# Shaping a minibinder against diphthine synthase

The target is diphthine synthase (DPH5) from Nitrososphaerota.

Target sequence: MHFTESDAINVLTKCLDKPSDNSSKIKNISVQMIEKYVPMVRKALEDIRPLYNDSKEFQEVFENAELYINDAENFLKQGKDETAVLSIGYADGLVDALRIAKGIDPKM

Starting binder sequence: SEREEEARKRLAARLAEIARKPPEEAFLPGKGIAVGFLYVLLVVFGVTAKELIAGFSEEEKRRIKEILEEVYDRSPPEMKKLFKKVEDAIDS

The two are predicted to dock like this:
Amino acid sequence: MHFTESDAINVLTKCLDKPSDNSSKIKNISVQMIEKYVPMVRKALEDIRPLYNDSKEFQEVFENAELYINDAENFLKQGKDETAVLSIGYADGLVDALRIAKGIDPKM
Amino acid sequence: SEREEEARKRLAARLAEIARKPPEEAFLPGKGIAVGFLYVLLVVFGVTAKELIAGFSEEEKRRIKEILEEVYDRSPPEMKKLFKKVEDAIDS
Repeated sequence: MHFTESDAINVLTKCLDKPSDNSSKIKNISVQMIEKYVPMVRKALEDIRPLYNDSKEFQEVFENAELYINDAENFLKQGKDETAVLSIGYADGLVDALRIAKGIDPKM
Repeated sequence: SEREEEARKRLAARLAEIARKPPEEAFLPGKGIAVGFLYVLLVVFGVTAKELIAGFSEEEKRRIKEILEEVYDRSPPEMKKLFKKVEDAIDS
């Protein structure tokens, strides 16, 4: 299962039910997203990798997905929360595209 | 091939779904997903930017342009180059 807009809306809605400053809300949402979706996207990427062992034209996609997963964790540590969340979105999109290219149901 | 063309159609349809979301429902991770789809369509499948947008409505084109402009500053240089190709095709 890939990360969806509905999933993030649900998290954001729960965080906005309480009075807090915008900095705190952004950090909480970003931490929840990175902690939840990084392991899921990593597993999905590794699960699909064997289907592409002979497909050199897709290897850059795997390299970029790995970079964006790692970048999401590093940007979060640097306090660049929105960039971290965008990076994991990039990786999830690449993994989902790899699944679609093989006709695989996108379940995680 | 037929499988490759089906994959292209499914990816473009998924991108269109993201583009149809109202701005208040479109959020940063979903915009990242759209960029990932663009990368595979343009770079791996070799779809031209003109071919890609030909299947989108005017509203979808406008929303795609808005997404690309919003994420531009946070995106790597190779993605920025792709964004410009897509925006130029939309504006032409």

All structures and binding outcomes here are computed predictions, untested by experiment.

## Helices 1 and 2 and their surroundings

The first candidate puts glutamine in place of the binder's Phe27, leucine in place of Ile33, alanine in place of Val71 and methionine in place of Arg74. Against the starting design, our reference, the prediction is unfavorable. Originally, Phe27 and Ile33 meet target Phe3, Val71 touches target Leu86, and Arg74 pairs with target Glu82. No reliable complex emerges, and no single substitution can be blamed.

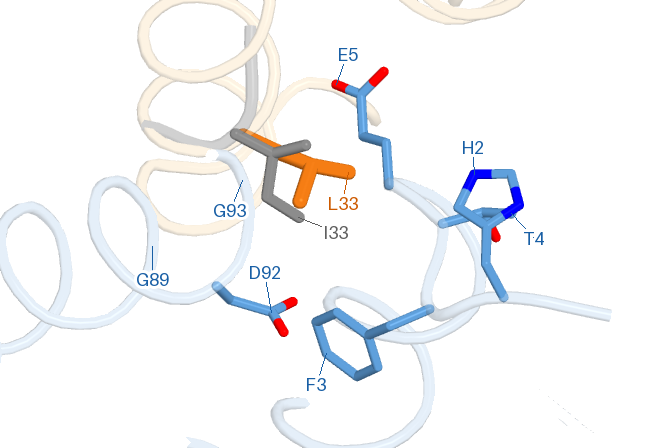
Leucine (orange) in place of Ile33 (gray), with target residues including Phe3, Gly89 and Gly93 in blue. Dashes in these pictures mark polar contacts in a single prediction; the discussion ignores those that don't recur across predictions.

Tryptophan in place of Arg10 is evaluated next, and the computed call is unfavorable. This helix 1 arginine leans on target Ile100. A rigid indole may fit there less easily than a flexible chain, though its placement is uncertain.

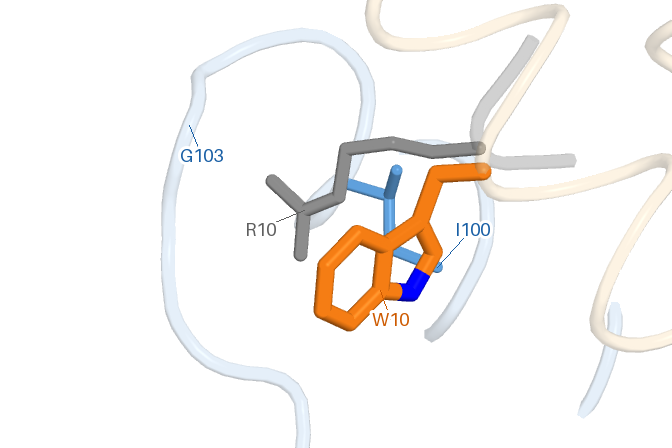
Tryptophan in place of Arg10, with target Ile100 and Gly103.

Compared with the reference, phenylalanine in place of Gly36 ranks far lower for predicted binding. This helix 2 glycine grazes target Tyr90, Gly93 and Leu94. The candidate docks unconvincingly, probably because the helices approach too closely to admit a ring.

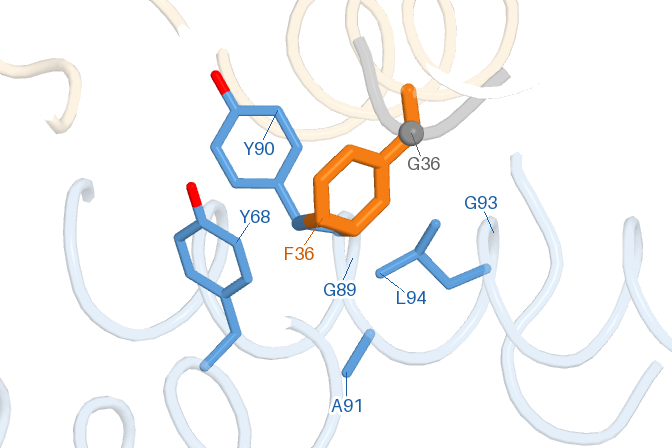
Phenylalanine in place of Gly36, with target Tyr90, Gly93 and Leu94.

Isoleucine in place of Phe27, proline in place of Phe37, glycine in place of Val44 and phenylalanine in place of Ser75 give what is predicted to be a much worse binder. In the reference, Phe37 covers target Gly93, Asp96 and Ala97, Val44 meets target Phe58, and Ser75 hydrogen-bonds to target Tyr90. Proline and glycine could destabilize helix 2, but the uncertain model cannot separate the causes.

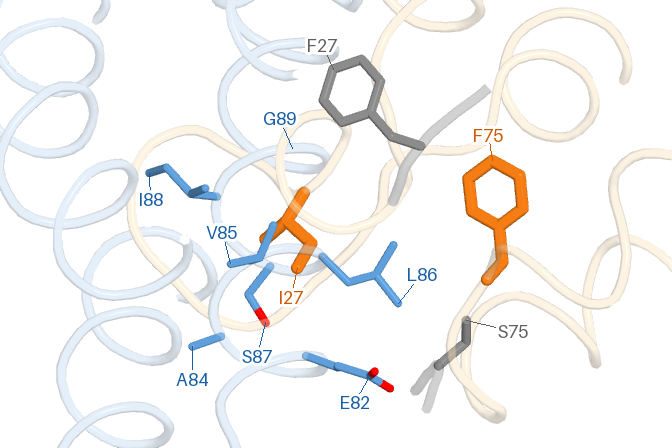
Isoleucine in place of Phe27 and phenylalanine in place of Ser75, overlaid on the reference pose, with target Glu82, Val85 and Leu86.

With glutamate in place of Gly32, the binder is expected to underperform the reference badly. One turn from Gly36, this glycine skims target Leu86, Gly89 and Tyr90. No dependable pose results, and a carboxylate would likely be cramped and poorly hydrated here.

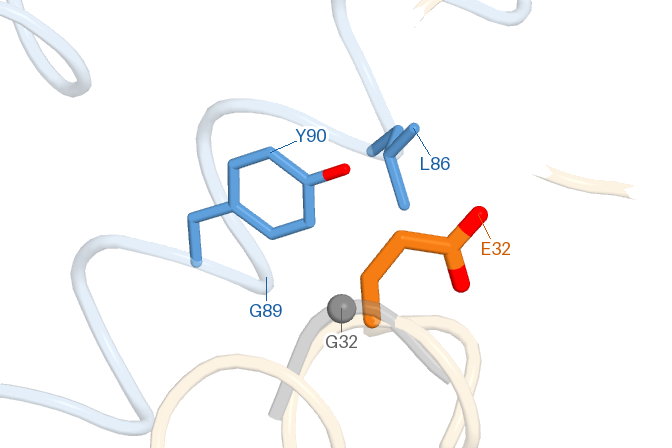
Glutamate in place of Gly32, overlaid on the reference pose, with target Leu86, Gly89 and Tyr90.

The binder bearing aspartate in place of Arg14 is predicted to engage the target far less tightly. Arg14 reaches from helix 1 to form a salt bridge with target Asp96. The new geometry is unresolved, but aspartate presumably trades attraction for repulsion.

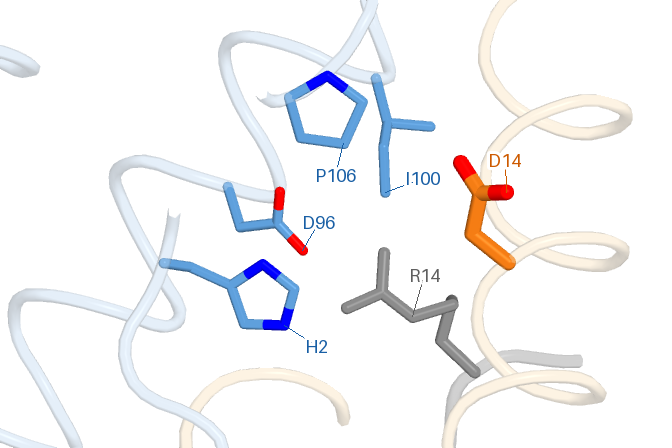
Aspartate in place of Arg14, overlaid on the reference pose, with target Asp96 and Ile100.

## Helices 4 and 5 and other sites

For isoleucine in place of Arg74, the prediction is favorable. This helix 4 position gives up its salt bridge to target Glu82 and its packing against Thr83, and now rests against target Glu82 and Leu86. Covering that leucine with a nonpolar side chain plausibly outweighs the ion pair. Elsewhere, binder Leu28 picks up target Val85, while binder Ile33 leaves target Phe3. This candidate becomes the reference.

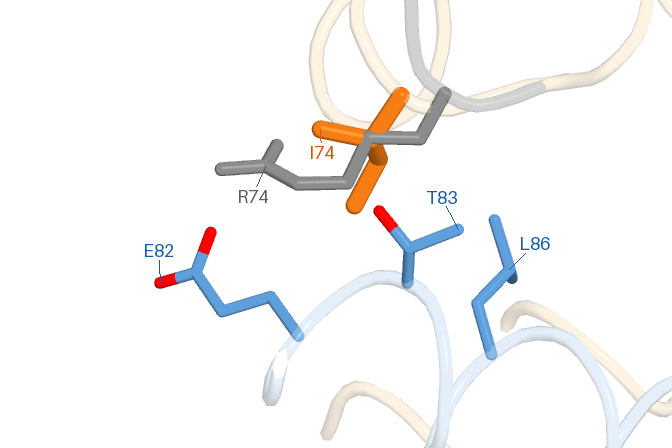
Isoleucine in place of Arg74, with target Glu82, Thr83 and Leu86.

Tyrosine in place of Arg14, leucine in place of Phe45, isoleucine in place of Val47 and arginine in place of Ile74 are assessed together, and the computed call is strongly unfavorable. They alter the partners of target Asp96, Phe58 and Leu86, while binder Val47 has no lasting contact to lose. Without a trustworthy pose, each substitution's share is unknown.

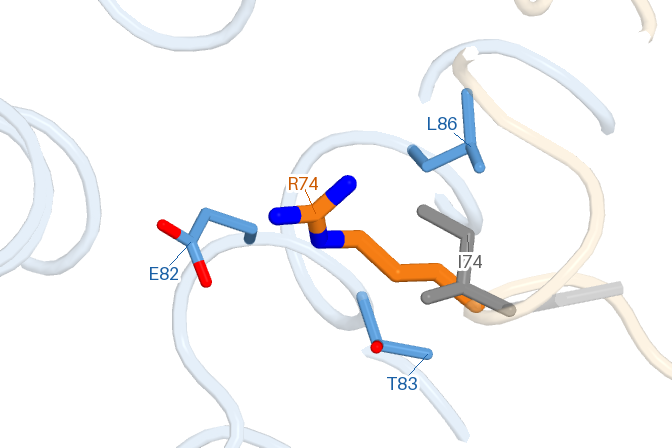
Arginine in place of Ile74, with target Glu82, Thr83 and Leu86.

Set against the reference, methionine in place of Glu78 ranks far higher for predicted binding. The helix 5 glutamate hydrogen-bonds to target Tyr68, whereas methionine lies against both Tyr68 and Tyr90. Its flexible, polarizable thioether probably suits these rings. Binder Ile74 also gains a backbone hydrogen bond to target Thr83, and binder Met79 reaches target Leu86. The reference now carries Ile74 and Met78.

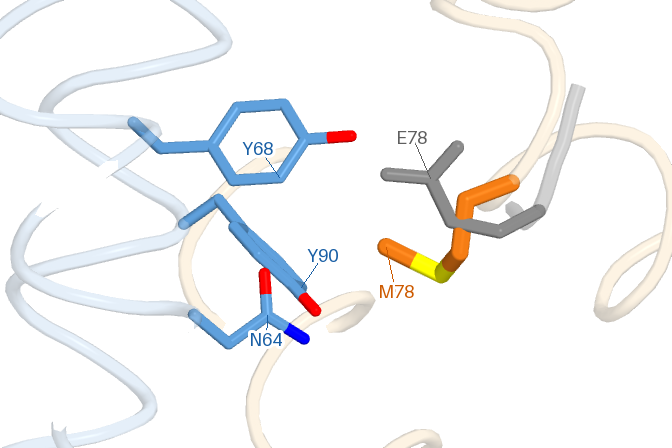
Methionine in place of Glu78, with target Asn64, Tyr68 and Tyr90.

## Helix 2 and the loop before it

Glutamine in place of Gly30 probably makes a worse binder, according to the prediction. Neither residue holds a target contact, yet binder Tyr39, Ile74 and Met78 lose their respective contacts with target Tyr90, Thr83 and Tyr68. The effect looks indirect, perhaps through a shift of helix 2.

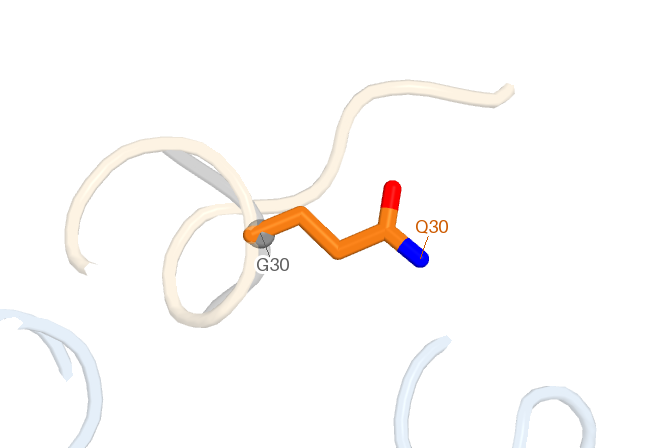
Glutamine in place of Gly30, with no target residue near enough to draw.

With tyrosine in place of Arg14, isoleucine in place of Lys21, lysine in place of Tyr39 and arginine in place of Ile74, the modelled binder falls far short of the reference. Tyr39 normally hydrogen-bonds to target Asn64 and nestles against target Tyr90 and Leu94. Burying lysine there may be costly, as may losing the Arg14 salt bridge, but the complex is too uncertain to say.

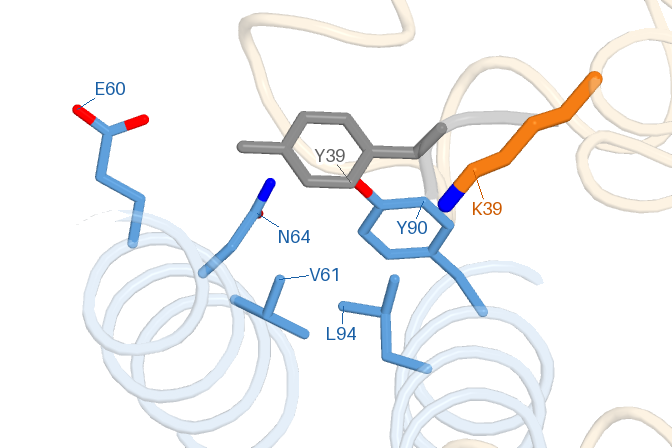
Lysine in place of Tyr39, overlaid on the reference pose, with target Asn64, Tyr90 and Leu94.

A candidate bearing phenylalanine in place of Arg10, leucine in place of Phe27, alanine in place of Val40 and tryptophan in place of Met78 is expected to bind much less tightly. It finds no clear docking position. Alanine might leave a gap over target Ala97, and tryptophan might crowd target Tyr68 and Tyr90, though neither is tested alone.

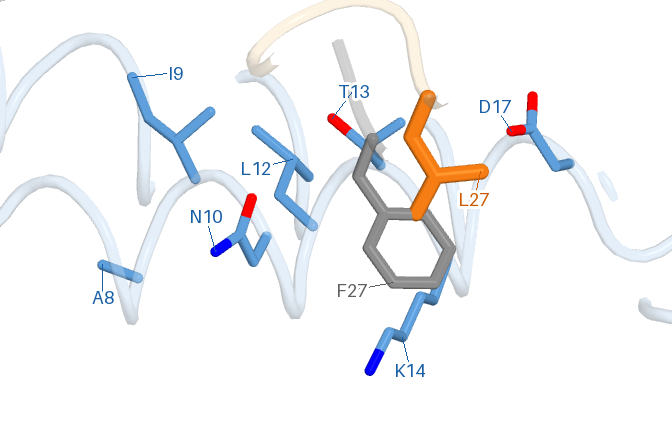
Leucine in place of Phe27, with target Ala8, Ile9 and Leu12.

For asparagine in place of Phe27 alone, the prediction is strongly unfavorable. The loop phenylalanine touches target Ala8 and Leu12, while the smaller, polar asparagine keeps only Ala8. Farther away, binder Met78 loses target Tyr90 and binder Met79 loses target Leu86, so the cost may partly reflect how this particular binder settles.

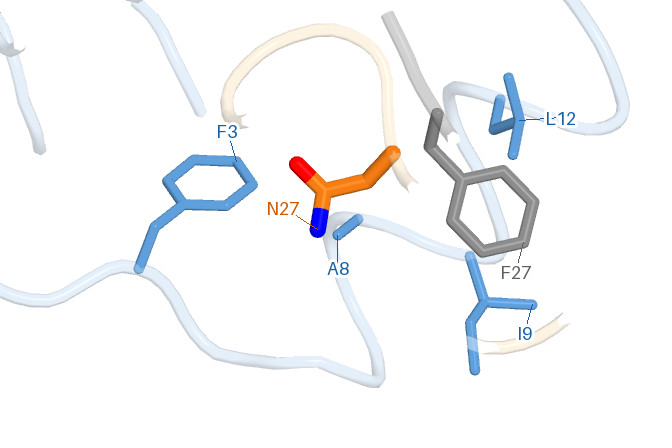
Asparagine in place of Phe27, with target Phe3, Ala8 and Leu12.

Glutamate in place of Phe45 is evaluated, and the computed verdict is very unfavorable. Phe45, at the end of helix 2, rests against target Phe58, which glutamate only brushes. A charge seems a poor partner for that ring. New contacts with target Glu5, Ile9 and Ala97 apparently cannot compensate, and binder Ile74, Met78 and Met79 also shed contacts.

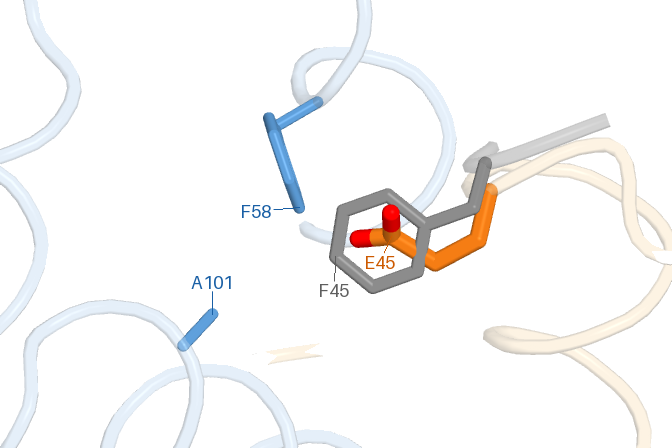
Glutamate in place of Phe45, with target Phe58 and Ala101.

Beside the reference, isoleucine in place of Phe37 ranks much lower in modelled binding. The ring spans target Gly93 and Asp96, whereas isoleucine scarcely reaches Gly93. A broad side chain probably covers the flat surface over a glycine better than a branched one. Contacts from helices 4 and 5 thin out too.

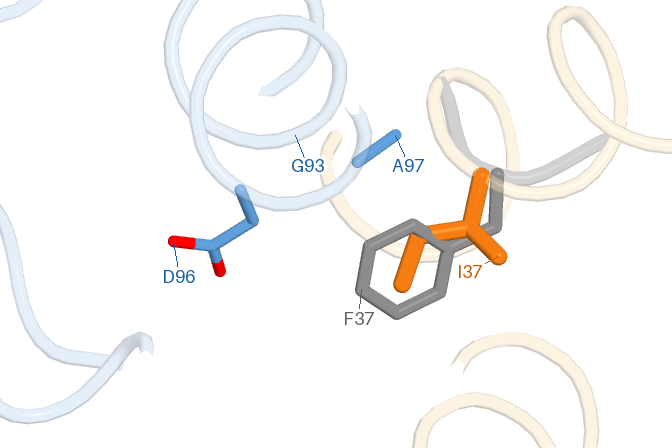
Isoleucine in place of Phe37, with target Gly93, Asp96 and Ala97.

Valine in place of Phe45 is predicted to make a far worse binder. No convincing pose remains to show a contact with target Phe58. Taken with the glutamate result, this suggests that the position needs reach or aromatic character as well as hydrophobicity.

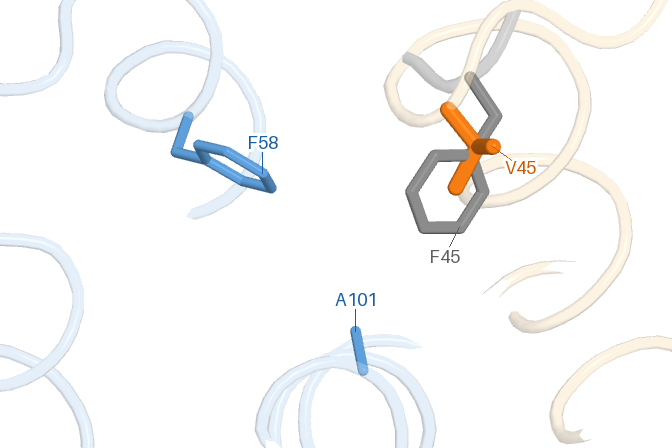
Valine in place of Phe45, with target Phe58 and Ala101.

With alanine in place of Val35, the binder is computed to trail the reference by a wide margin. Both residues touch target Tyr90, but alanine offers less surface and may support its neighbors less well. Binder Val71 loses target Leu86 and binder Met79 loses target Tyr68, although binder Tyr39 gains target Val61.

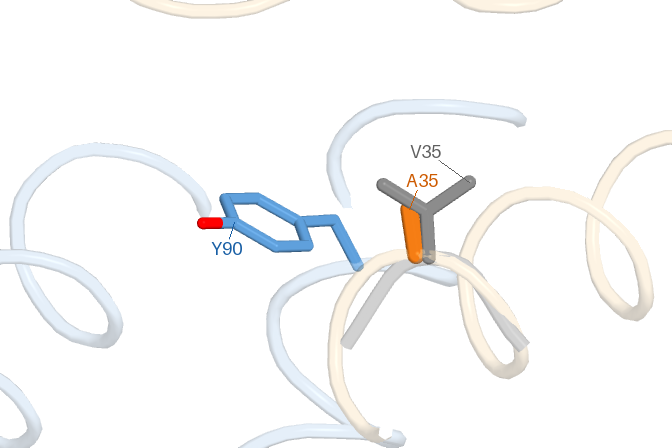
Alanine in place of Val35, with target Tyr90.

## The loops and the periphery

The candidate bearing arginine in place of Lys9, asparagine in place of Phe27, alanine in place of Ser75 and leucine in place of Glu87 is predicted to engage the target more tightly. It becomes the reference, with all four substitutions carried forward. The contacts do not explain the gain: binder positions 9 and 87 have no persistent partner, position 75 still only grazes target Leu86, and position 27 lets go of target Ala8 and Leu12. Asn27, costly alone, is evidently tolerated in this company.

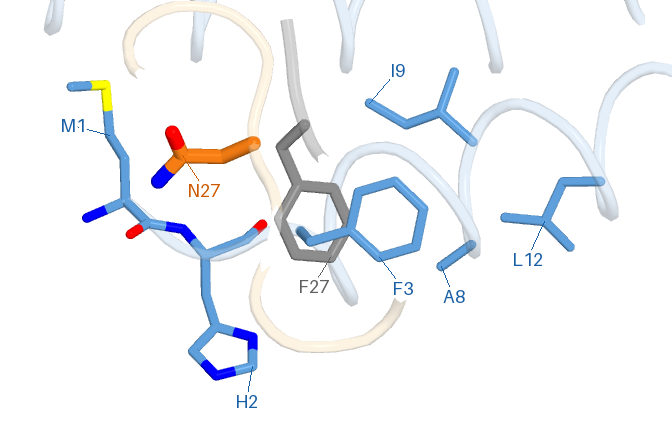
Asparagine in place of Phe27, with target Phe3, Ala8, Ile9 and Leu12.

For methionine in place of Glu24, the predicted effect is unfavorable. Neither side chain at this loop position keeps in touch with the target, so the contacts offer no explanation.

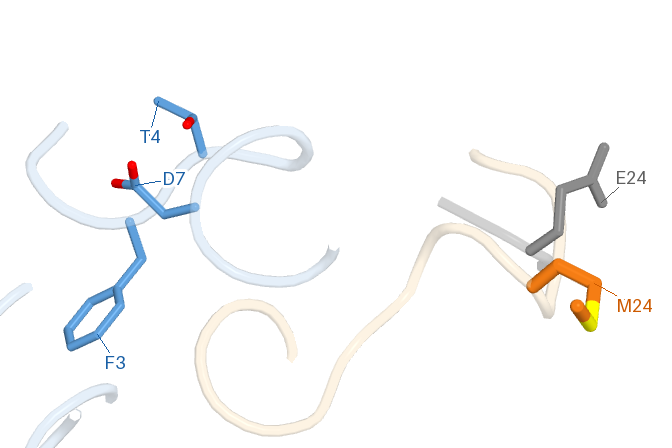
Methionine in place of Glu24, with target Phe3, Thr4 and Asp7.

## The interface as a whole

The best design carries Arg9, Asn27, Ile74, Ala75, Met78 and Leu87. Its interface is confidently modelled, and its predicted binding is far better than that of the starting design.

Final binder sequence: SEREEEARRRLAARLAEIARKPPEEANLPGKGIAVGFLYVLLVVFGVTAKELIAGFSEEEKRRIKEILEEVYDIAPPMMKKLFKKVLDAIDS

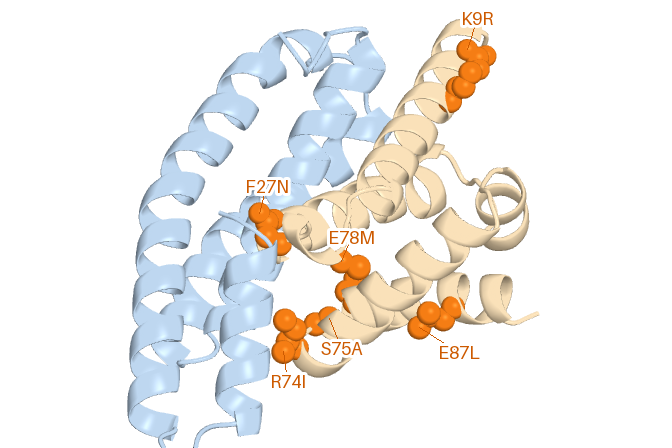
The final complex, with the target pale blue, the binder pale orange and side chains that differ from the start as orange spheres.

The predictions favor a binder whose helix 2 lies close against the target helix running through Gly89, Tyr90 and Gly93. On the binder, that means glycine at 32 and 36, valine at 35, and phenylalanine at 37 and 45, the latter facing target Phe58. Binder Leu28, Ile33, Tyr39, Val40 and Val44 extend this largely nonpolar face, and Arg14 supplies a positive partner for target Asp96. The clearest gains come from hydrophobic packing beside it, with Ile74 against target Leu86 and Met78 against target Tyr68 and Tyr90.

The predictions disfavor bulk or charge at the helix 2 glycines, acidic residues at binder positions 14 and 45, smaller side chains at 35, 37 and 45, and tryptophan at 10. Positions at the edge or without contacts, such as 24, 27 and 30, can matter too, and are best judged in the context of the whole sequence.